Editing an antibody against a Sphingomonas response regulator

The target, a response regulator from Sphingomonas koreensis or possibly one domain of it: MLSEPIHVNIIGKNEIVREGLKRILADQDFSVDCAVSCVDDLDIENEPSLIIIDVNDIDEGLSVCADVRERCPKPRIVIMTDGFSMEDVSRAFATGDVDGYLVKEISCDPLAGALRLTALGEKVLPSQHTFPKWHAV

The starting antibody Fv, VH and VL: VH: QVQLVESGPGLVQPSQSLSITCTVSGFTLSRYIVHWVRQSPGKGLEWLGVILVGGSTNYNAAFISRLSITKDNSKSQVFFKMNSLQPNDTAVYYCDRGSQYMPSLQYWGQGTLVTVSA VL: DVLMTQSPLSLPVSLGDQASISCRSSQTLLSSDGNYYVEWYLQKPGQSPKLLIYKASNQYYGVPDRFSGSGSGTDFTLKISRVEAEDLGVYYCFQASHSPPTFGGGTKLEIK

Predicted complex (target, then binder):
């Protein structure tokens, strides 16, 4: 099946964020297989290949990434946070466990694009200035 | 499933040594940190020490002269040894898993009661 | 060692009440990175403690939204917006800003 949707799983404590992501991703041709509040509830029998981790604190996010790596063979992992510092982004990628780092304020199309790139094996970083700067000229 | 199970002697005579084995499952011990905590009626919860990913340890200064924490990653076991026990060391002893990124006491064993006879 | 003083020692409530538990430290818990390494644990009868709150105000994964933490400096509070039967037990505050990490003495949440 060359046109099958990309399968995504969500770990995050905020139910509103989980349900919002499910709706956004369904509209973008993703299939959300599992959306849970705790890594212990993740359905590992489906062999998740792409996981979004919704966190407010990067230290917890990195801890959850490690826990996911213990349970799943070779998942692609994207951390989503409310904001970021370049120190936190650098720390996250230095672990070797993180494949994408996004802010929750990201729009639907950029989110879908970032997840597609991550599913293909690319590393995806947040940008502070990329799109607004283009319109200045 | 992450599990930690403490196995200890139950009863210890005064002045003798205590040895507890924490057997872990559901995670790779070499990638996580393990704390030891005890709980007694007189002193409540007390943090005793931690063994880090690389095997180095940090002990509560009140226990450092008589406490030793070691591990065997290949057996998924952490070993707790405390010398010179007295009756006020009677407590439930826990091993607890944290991560190197968030060292909070995330997963607790069920605990093992150690009684030091009077 | 940093002393963690909890109040009240016992907090009788009716189901559905809001509950508030205080923890005060003998010295500031502000770390050099700007964080307060203050945690809250619940020990239900016959069980091991469980992590509820870390870094003073962050809910740990799987913790119901009715639990919230706040505070700064030396004064920290755990609030439960609507107490449920499963919330009964002993609550402990914990600091890891100074070595050794230390626990509070506990607050028992119980039914009136």
């Amino acid at each position: 099946m060359l046109s099958e949707p990309i399968h995504v799983n969500i770990i995050g404590k905020n139910e509103i964020v989980r349900e919002g992501l499910k709706r956004i991703l369904a509209d973008q041709d993703f299939s959300v297989d599992c959306a849970v509040s705790c890594v212990d509830d993740l359905d590992i029998e489906n062999e998740p290949s792409l996981i979004i981790i919704d966190v407010n604190d990067i230290d917890e996010g990195l801890s959850v990434c490690a826990d996911v790596r213990e349970r799943c063979p070779k998942p692609r992992i994207v951390i989503m946070t409310d904001g970021f510092s370049m120190e936190d982004v650098s720390r996250a990628f230095a672990t070797g466990d993180v494949d994408g780092y996004l802010v929750k304020e990201i729009s639907c199309d950029p989110l879908a694009g970032a997840l597609r790139l991550t599913a293909l094996g690319e590393k995806v970083l947040p940008s502070q200035h990329t799109f607004p700067k283009w319109h200045a000229v | 499933q992450v599990q930690l199970v403490e196995s200890g002697p139950g009863l210890v005579q005064p002045s003798q040594s205590l040895s507890i084995t924490c057997t872990v499952s559901g995670f790779t011990l070499s990638r996580y940190i393990v704390h030891w905590v005890r709980q007694s009626p007189g002193k409540g919860l007390e943090w005793l020490g931690v063994i880090l990913v690389g095997g180095s340890t940090n002990y509560n200064a009140a226990f450092i002269s008589r406490l030793s924490i070691t591990k065997d990653n290949s057996k998924s076991q952490v070993f707790f040894k405390m010398n010179s026990l007295q009756p006020n060391d009677t407590a439930v002893y826990y091993c607890d898993r944290g991560s190197q990124y968030m060292p909070s006491l995330q997963y607790w064993g069920q605990g093992t009661l150690v009684t030091v006879s009077a | 060692d940093v002393l963690m003083t909890q109040s009240p020692l016992s907090l009788p409530v009716s189901l559905g009440d809001q509950a508030s538990i205080s923890c005060r430290s003998s010295q500031t818990l502000l770390s050099s990175d700007g964080n307060y390494y203050v945690e809250w644990y619940l020990q239900k009868p016959g069980q091991s403690p469980k992590l509820l709150i870390y870094k003073a105000s962050n809910q740990y994964y799987g913790v119901p939204d009715r639990f919230s933490g706040s505070g700064s400096g030396t004064d920290f509070t755990l609030k439960i917006s609507r107490v449920e039967a499963e919330d009964l037990g002993v609550y402990y505050c914990f600091q890891a800003s100074h070595s050794p990490p230390t626990f509070g003495g506990g607050t028992k949440l119980e039914i009136k």

The site is largely helical and acidic. One stretch of the target presents D59, E60, D67 and E70, with L62, S63, V64 and A66 among them. Around it lie helical D40 and T95 and the loop residues K13, C38, D57 and D97. VH approaches with CDR-H1 and CDR-H3, and VL with CDR-L2 and the adjoining framework.

Every structure here, and every gain or loss in binding, is a computational estimate rather than a measurement. Each candidate is compared with its parent, the best design so far. Antibody residues carry a VH or VL label and are numbered sequentially along each chain; unlabeled residues belong to the target.

The first candidate combines VH Y101F, VH M102F and VL Q59R, and the predicted effect on binding is strongly unfavorable. In the parent's CDR-H3, VH Y101 rests against L62 and T95, and VH M102 against E60. In CDR-L2, the backbone of VL Q59 hydrogen-bonds to K13. The candidate has no reliable pose, so its contacts are unknown. An arginine near K13 could be repelled, and a rigid ring may fit less easily than methionine.

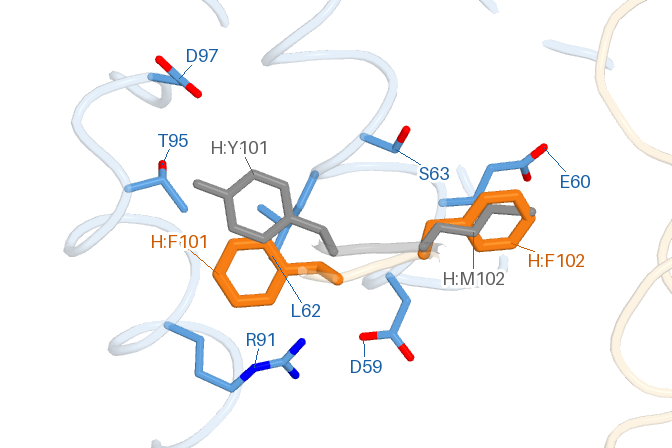
VH Y101F and M102F near target E60, L62 and T95, with old side chains in gray, new ones in orange and target residues in blue. Each close-up shows one of several predicted models, with close polar atoms joined by dashes; the discussion ignores those that don't recur across predictions.

VH R31E, VL K55Y and VL Y61H together are expected to weaken binding greatly. The parent's VH R31, in CDR-H1, forms salt bridges with E70 and D97. In CDR-L2, VL K55 pairs with D57 and D59, while VL Y61 lies against C38, E60 and V64. No dependable complex emerges. Reversing one positive charge and removing another plausibly costs a lot on so acidic a surface.

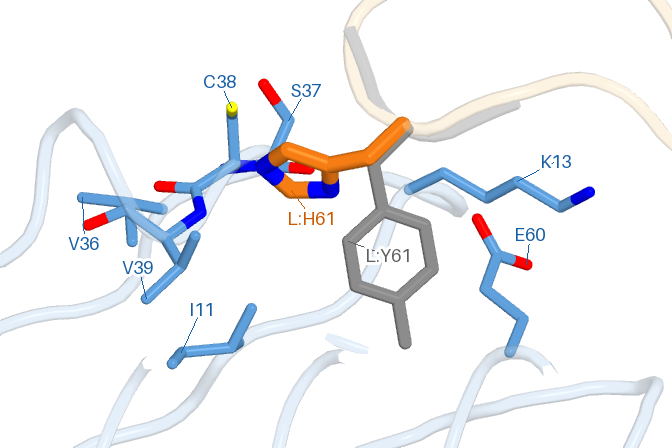
VL Y61H overlaid on the parent's pose, near target K13, C38 and E60.

With VH Y101V, VL Q59F and VL Y61R, predicted binding worsens sharply. Valine has less reach than the tyrosine touching L62 and T95, phenylalanine puts a nonpolar ring near K13, and arginine replaces the ring against C38 and V64 with a flexible, charged chain. Any of these might hurt, but the placement is too uncertain to tell.

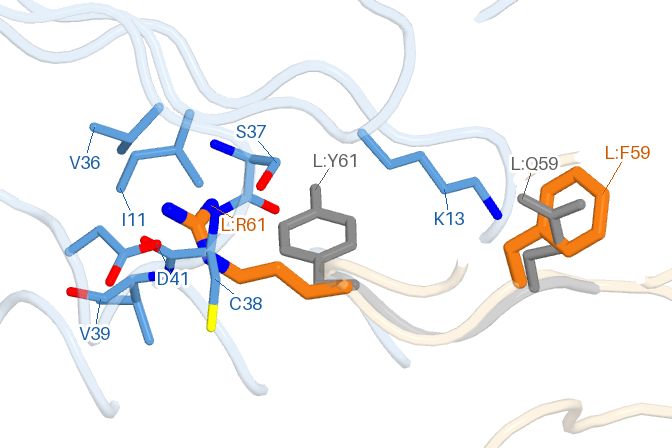
VL Y61R and Q59F overlaid on the parent's pose, near target K13, S37 and C38.

For VH T28K, VH M102F and VL H98Q, the computed effect is heavily unfavorable. VH T28 in CDR-H1 hydrogen-bonds to E70 through its backbone and side chain, and VL H98 in CDR-L3 has no lasting target contact. This candidate also lacks a trustworthy pose. Lysine complements E70 in charge, but may be too long to replace threonine's close hydrogen bond. The phenylalanine at VH 102 is another suspect.

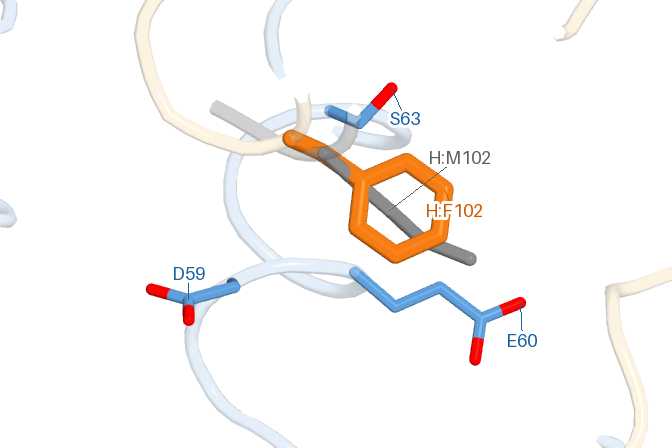
VH M102F near target D59, E60 and S63.

VH Y32F, VH G54D and VH Y101S are expected to improve binding. In CDR-H1, VH Y32 hydrogen-bonded to D67 and the backbone of A66; phenylalanine gives those bonds up and sits against A66 and E70. Neighboring VH R31 now bonds to the A66 backbone and leans on E70, and VH S99 settles against S63. The small VH S101 trades the T95 contact for backbone hydrogen bonds on the target helix at D59 and S63, touching D59 and L62. VH 54, in CDR-H2, makes no steady contact either way. A closer fit along the helix may explain the gain, and all three edits enter the new parent.

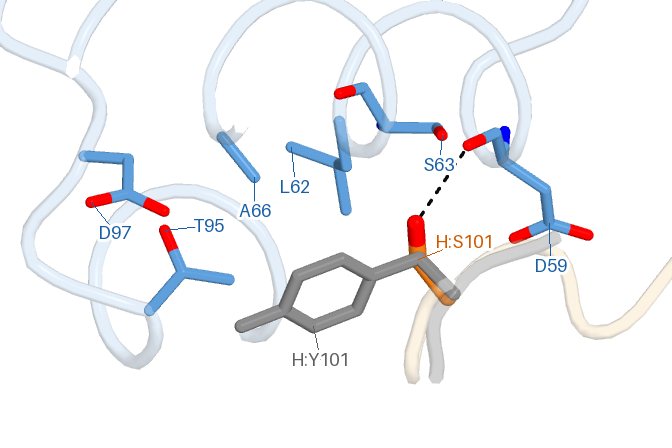
VH Y101S near target D59, L62, S63 and T95.

With VH S99D and VL Y61F, modelled binding falls steeply, and no convincing pose remains. VH S99 in CDR-H3 had hydrogen-bonded to S63, and aspartate brings negative charge toward a helix already rich in it. VL Y61 had touched K13, C38, V39 and V64, with its backbone bonded to E60. Phenylalanine keeps the ring and backbone, which makes the new charge a likelier culprit, though the lost hydroxyl could matter too.

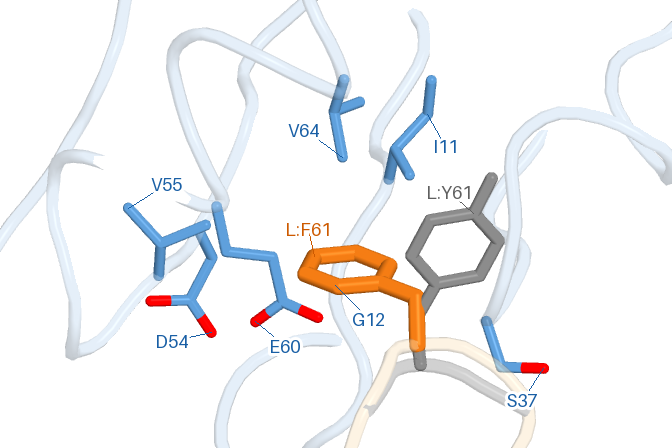
VL Y61F near target S37, D54, E60 and V64.

The predicted effect of VH F32H, VH S99N and VL N58P is unfavorable. Histidine stays against A66 and E70 and adds a hydrogen bond to E70. Asparagine still touches S63 but no longer bonds to it, and the CDR-L2 proline loses a faint contact with D57. Meanwhile VH R31 loses its E70 salt bridge and its bond to A66, and VH S101 its bond to D59. New contacts, including one from VL Y61 to the backbone of target D54, apparently fail to compensate.

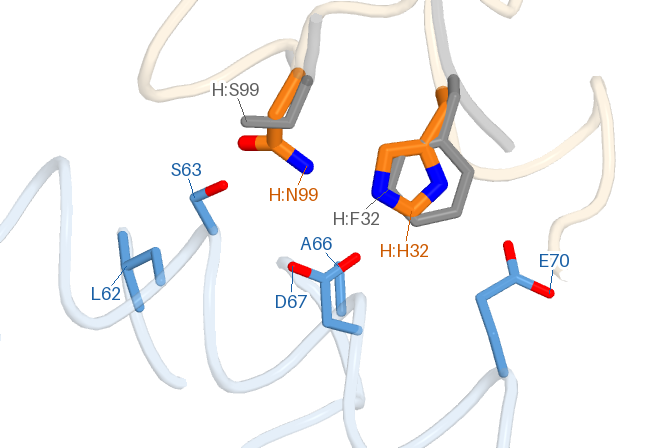
VH F32H and S99N near target S63, A66 and E70.

VL K55E and VL N58Y are expected to weaken binding substantially. The first puts an acid where lysine paired with D57 and D59, and the second adds a large ring where asparagine only brushed D57. With no reliable structure to inspect, repulsion from those aspartates is the simplest inference.

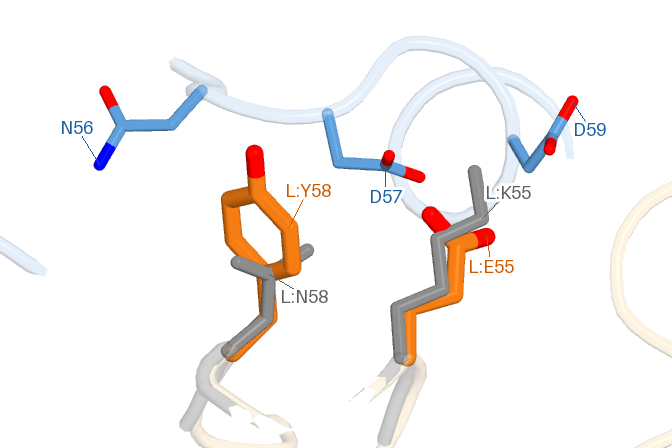
VL K55E and N58Y overlaid on the parent's pose, near target N56, D57 and D59.

With VH F32Y, VH S99T and VH S101Y, predicted binding worsens. VH Y32 recovers its hydrogen bonds to A66 and D67, while VH R31 loses its A66 bond and its packing against E70. Threonine preserves serine's contacts with S63. VH Y101 reaches L62 and T95 but gives up the bonds to the helix backbone. Restoring hydrogen bonds in one place can evidently coincide with losing useful contacts nearby.

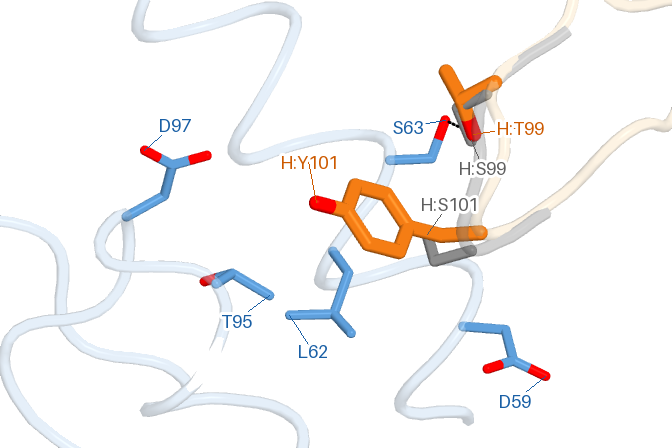
VH S101Y and S99T near target L62, S63 and T95.

For VH R97K and VL Y61E, the modelled effect is severely unfavorable, with no credible pose. VH R97 in CDR-H3 forms a salt bridge with D67; lysine keeps the charge but has less reach and hydrogen-bonding capacity. Glutamate at VL 61 removes the ring against C38 and V64 and places an acid near E60. Either could be responsible.

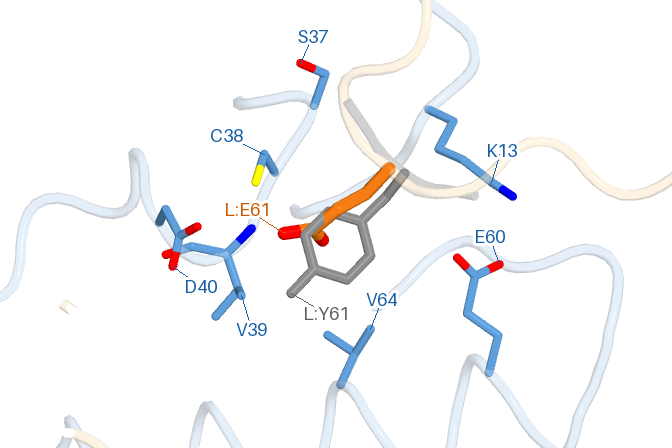
VL Y61E overlaid on the parent's pose, near target K13, C38, E60 and V64.

VH S101Y, VH P103R and VL Y54W are expected to strengthen binding. In place of serine's backbone bonds, tyrosine now spreads across D59, L62, S63 and T95. In the VL framework, tryptophan keeps the packing on D57 and E60 but drops the hydrogen bond to E60. VH R103 in CDR-H3, like the proline before it, has no steady contact, though its charge may suit the acidic surface from a distance. VH M102 gains contact with S63, while VH S99 and VL Y61 lose some of theirs. The trio is carried forward. Since VH S101Y also appeared in a weaker candidate, its companions probably matter.

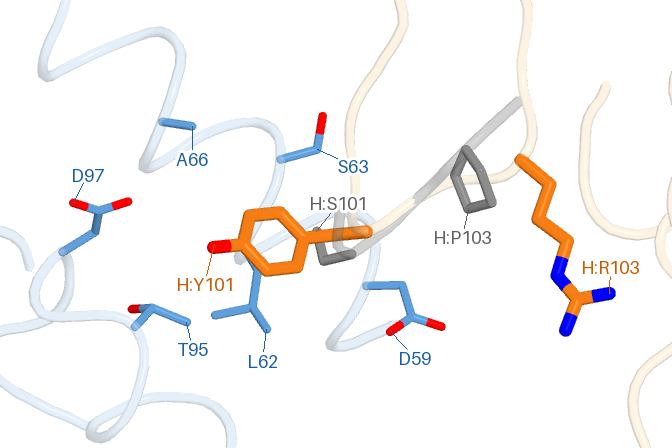
VH S101Y and P103R, with target D59, L62, S63 and T95.

With VH R31V, VH S99T and VH Y101S, computed binding drops sharply and the pose becomes unreliable. Valine cannot make the salt bridges from VH R31 to E70 and D97, serine covers less of the helix than VH Y101, and threonine keeps a hydroxyl for S63. Because serine at VH 101 served in an earlier parent, suspicion falls mainly on the lost arginine.

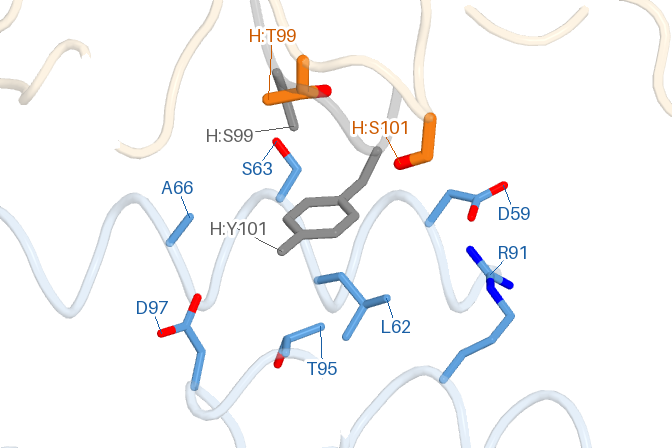
VH Y101S and S99T overlaid on the parent's pose, near target L62, S63 and T95.

The predicted effect of VH L52E and VH S99T is favorable. Threonine retains the hydrogen bond to S63 and adds packing there, plausibly through its extra methyl group, while VH M102 loses its packing on S63. Neither leucine nor glutamate at VH 52, in CDR-H2, holds a target contact, so the interface does not explain its role. Both edits join the parent, although VH S99T's presence in weaker candidates cautions against crediting it alone.

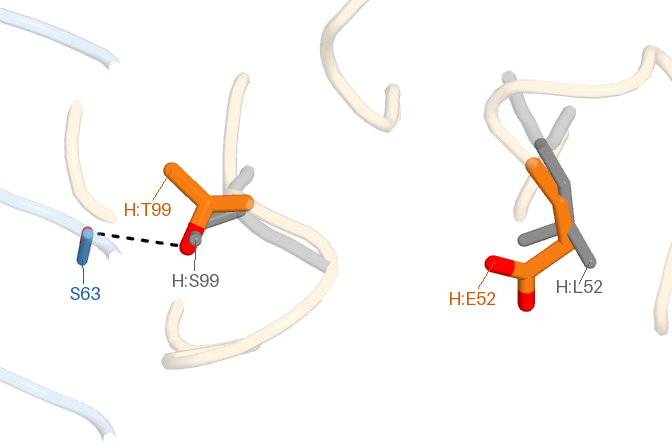
VH S99T and L52E, with target S63.

VH F27W, VH Y101F and VL Y61V are expected to weaken binding markedly. Tryptophan in CDR-H1 keeps the contact with E70, and VH F101 still covers D59, L62 and T95. The conspicuous loss is at VL 61, where tyrosine touched K13, C38, E60 and V64 and hydrogen-bonded to E60, but valine reaches only C38. VH Y107 also loses its bond to D40, while VH M102 gains contact with D59 and S63. The missing VL ring looks like the main cost.

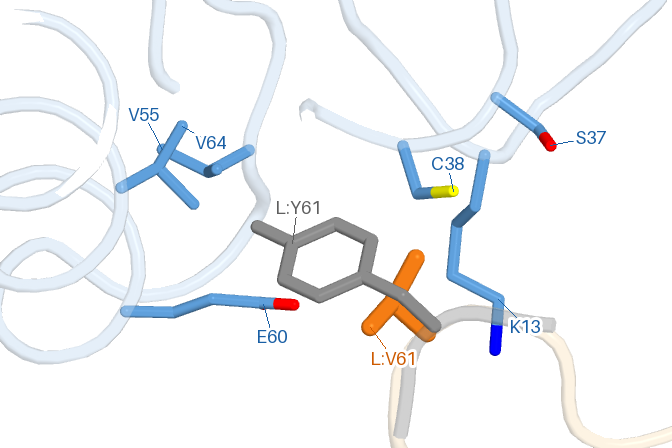
VL Y61V near target K13, C38, E60 and V64.

With VH F32Y and VH M102F, predicted binding is much worse. Tyrosine again bonds to D67 and the A66 backbone, but no longer packs against A66. VH F102 presses on S63, which methionine only grazed, while VH Q106 loses its hydrogen bond to S63 and VL W54 its contact with D59. The ring at VH 102 may disturb its neighbors, though each edit has appeared in other weak candidates.

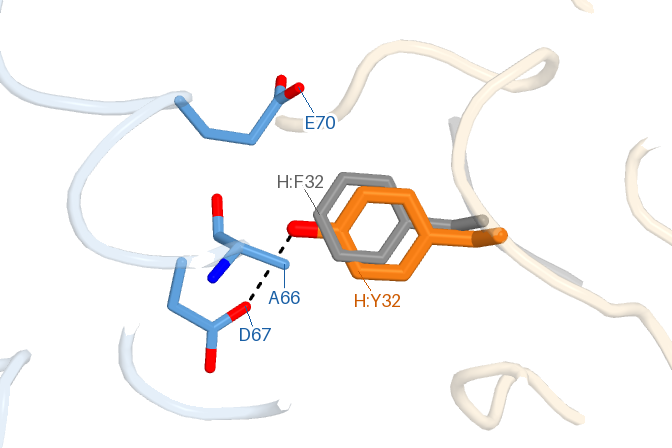
VH F32Y near target A66, D67 and E70.

For VH T28Y, VH R31Y and VH Y101H, the computed effect is strongly unfavorable, and the complex cannot be placed with confidence. Bulky rings replace the threonine bonded to E70 and the arginine paired with E70 and D97, probably undermining the grip of CDR-H1. Histidine also offers D59, L62 and T95 a smaller, more polar ring.

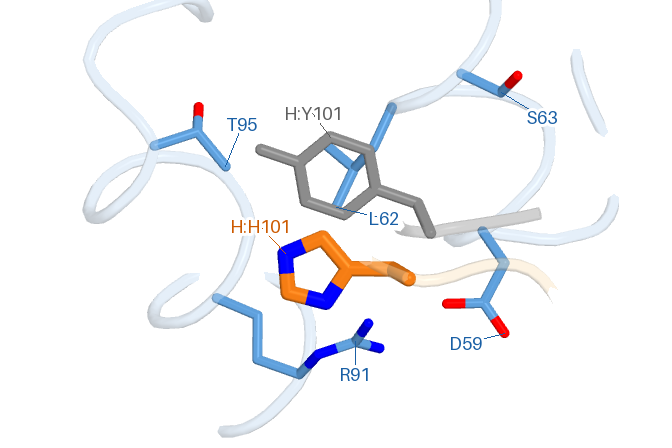
VH Y101H overlaid on the parent's pose, near target D59, L62 and T95.

VH G26E, VH R97Y and VH Y101L are expected to weaken binding greatly. Glutamate adds an acid to CDR-H1 where glycine made no steady contact, tyrosine cannot supply the salt bridge to D67, and leucine replaces the flat ring over L62 and T95. There is no dependable pose, but the lost charge pairing is a plausible cause.

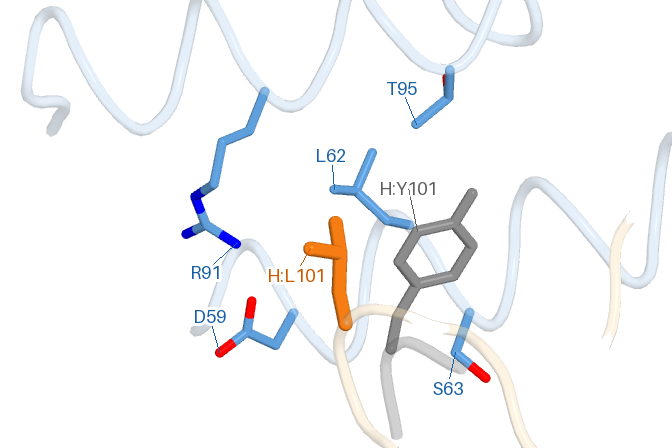
VH Y101L near target D59, L62 and T95.

The best design overall is the parent formed by adding VH L52E and S99T. It differs from the start by VH Y32F, L52E, G54D, S99T and P103R and by VL Y54W, with VH 101 back to tyrosine. Its modelled interface is confident, and its predicted binding is far better than the start's.

The final sequences: VH: QVQLVESGPGLVQPSQSLSITCTVSGFTLSRFIVHWVRQSPGKGLEWLGVIEVDGSTNYNAAFISRLSITKDNSKSQVFFKMNSLQPNDTAVYYCDRGTQYMRSLQYWGQGTLVTVSA VL: DVLMTQSPLSLPVSLGDQASISCRSSQTLLSSDGNYYVEWYLQKPGQSPKLLIWKASNQYYGVPDRFSGSGSGTDFTLKISRVEAEDLGVYYCFQASHSPPTFGGGTKLEIK

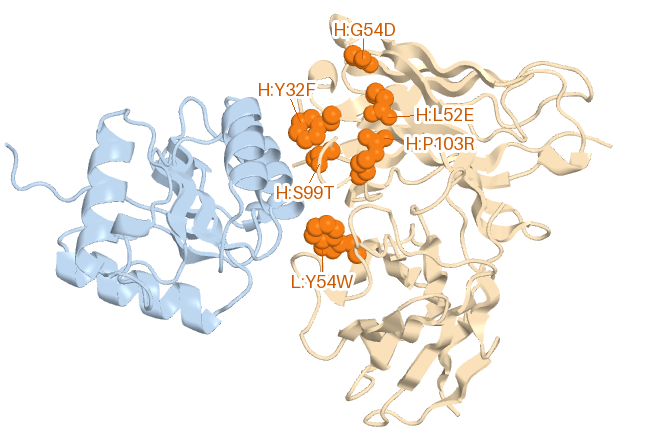
The whole final complex, with the target in pale blue, the antibody in pale orange and side chains that differ from the start as orange spheres.

Every candidate changes several residues, so the lessons for single positions are inferences. The predictions favor positive charges facing this target's acids: VH R31 for E70 and D97, VH R97 for D67, and VL K55 for D57 and D59. They favor small hydroxyl-bearing residues at VH 28 for E70 and at VH 99 for S63, with threonine at both in the best design. VH Q106, VH Y107 and the backbone of VL Q59 add hydrogen bonds to S63, D40 and K13.

Aromatic rings supply much of the packing: phenylalanine at VH 27 and VH 32 around E70 and A66, tryptophan at VL 54 over D57, D59 and E60, and tyrosine at VL 61 among K13, C38, E60 and V64. VH 101 can take tyrosine over L62 and T95 or, in some settings, serine against the helix backbone. The predictions argue against removing the salt bridges, placing acids at contact positions, replacing VL Y61 or putting phenylalanine at VH 102. Added acids appear tolerated at VH 52 and VH 54, which stay clear of the target.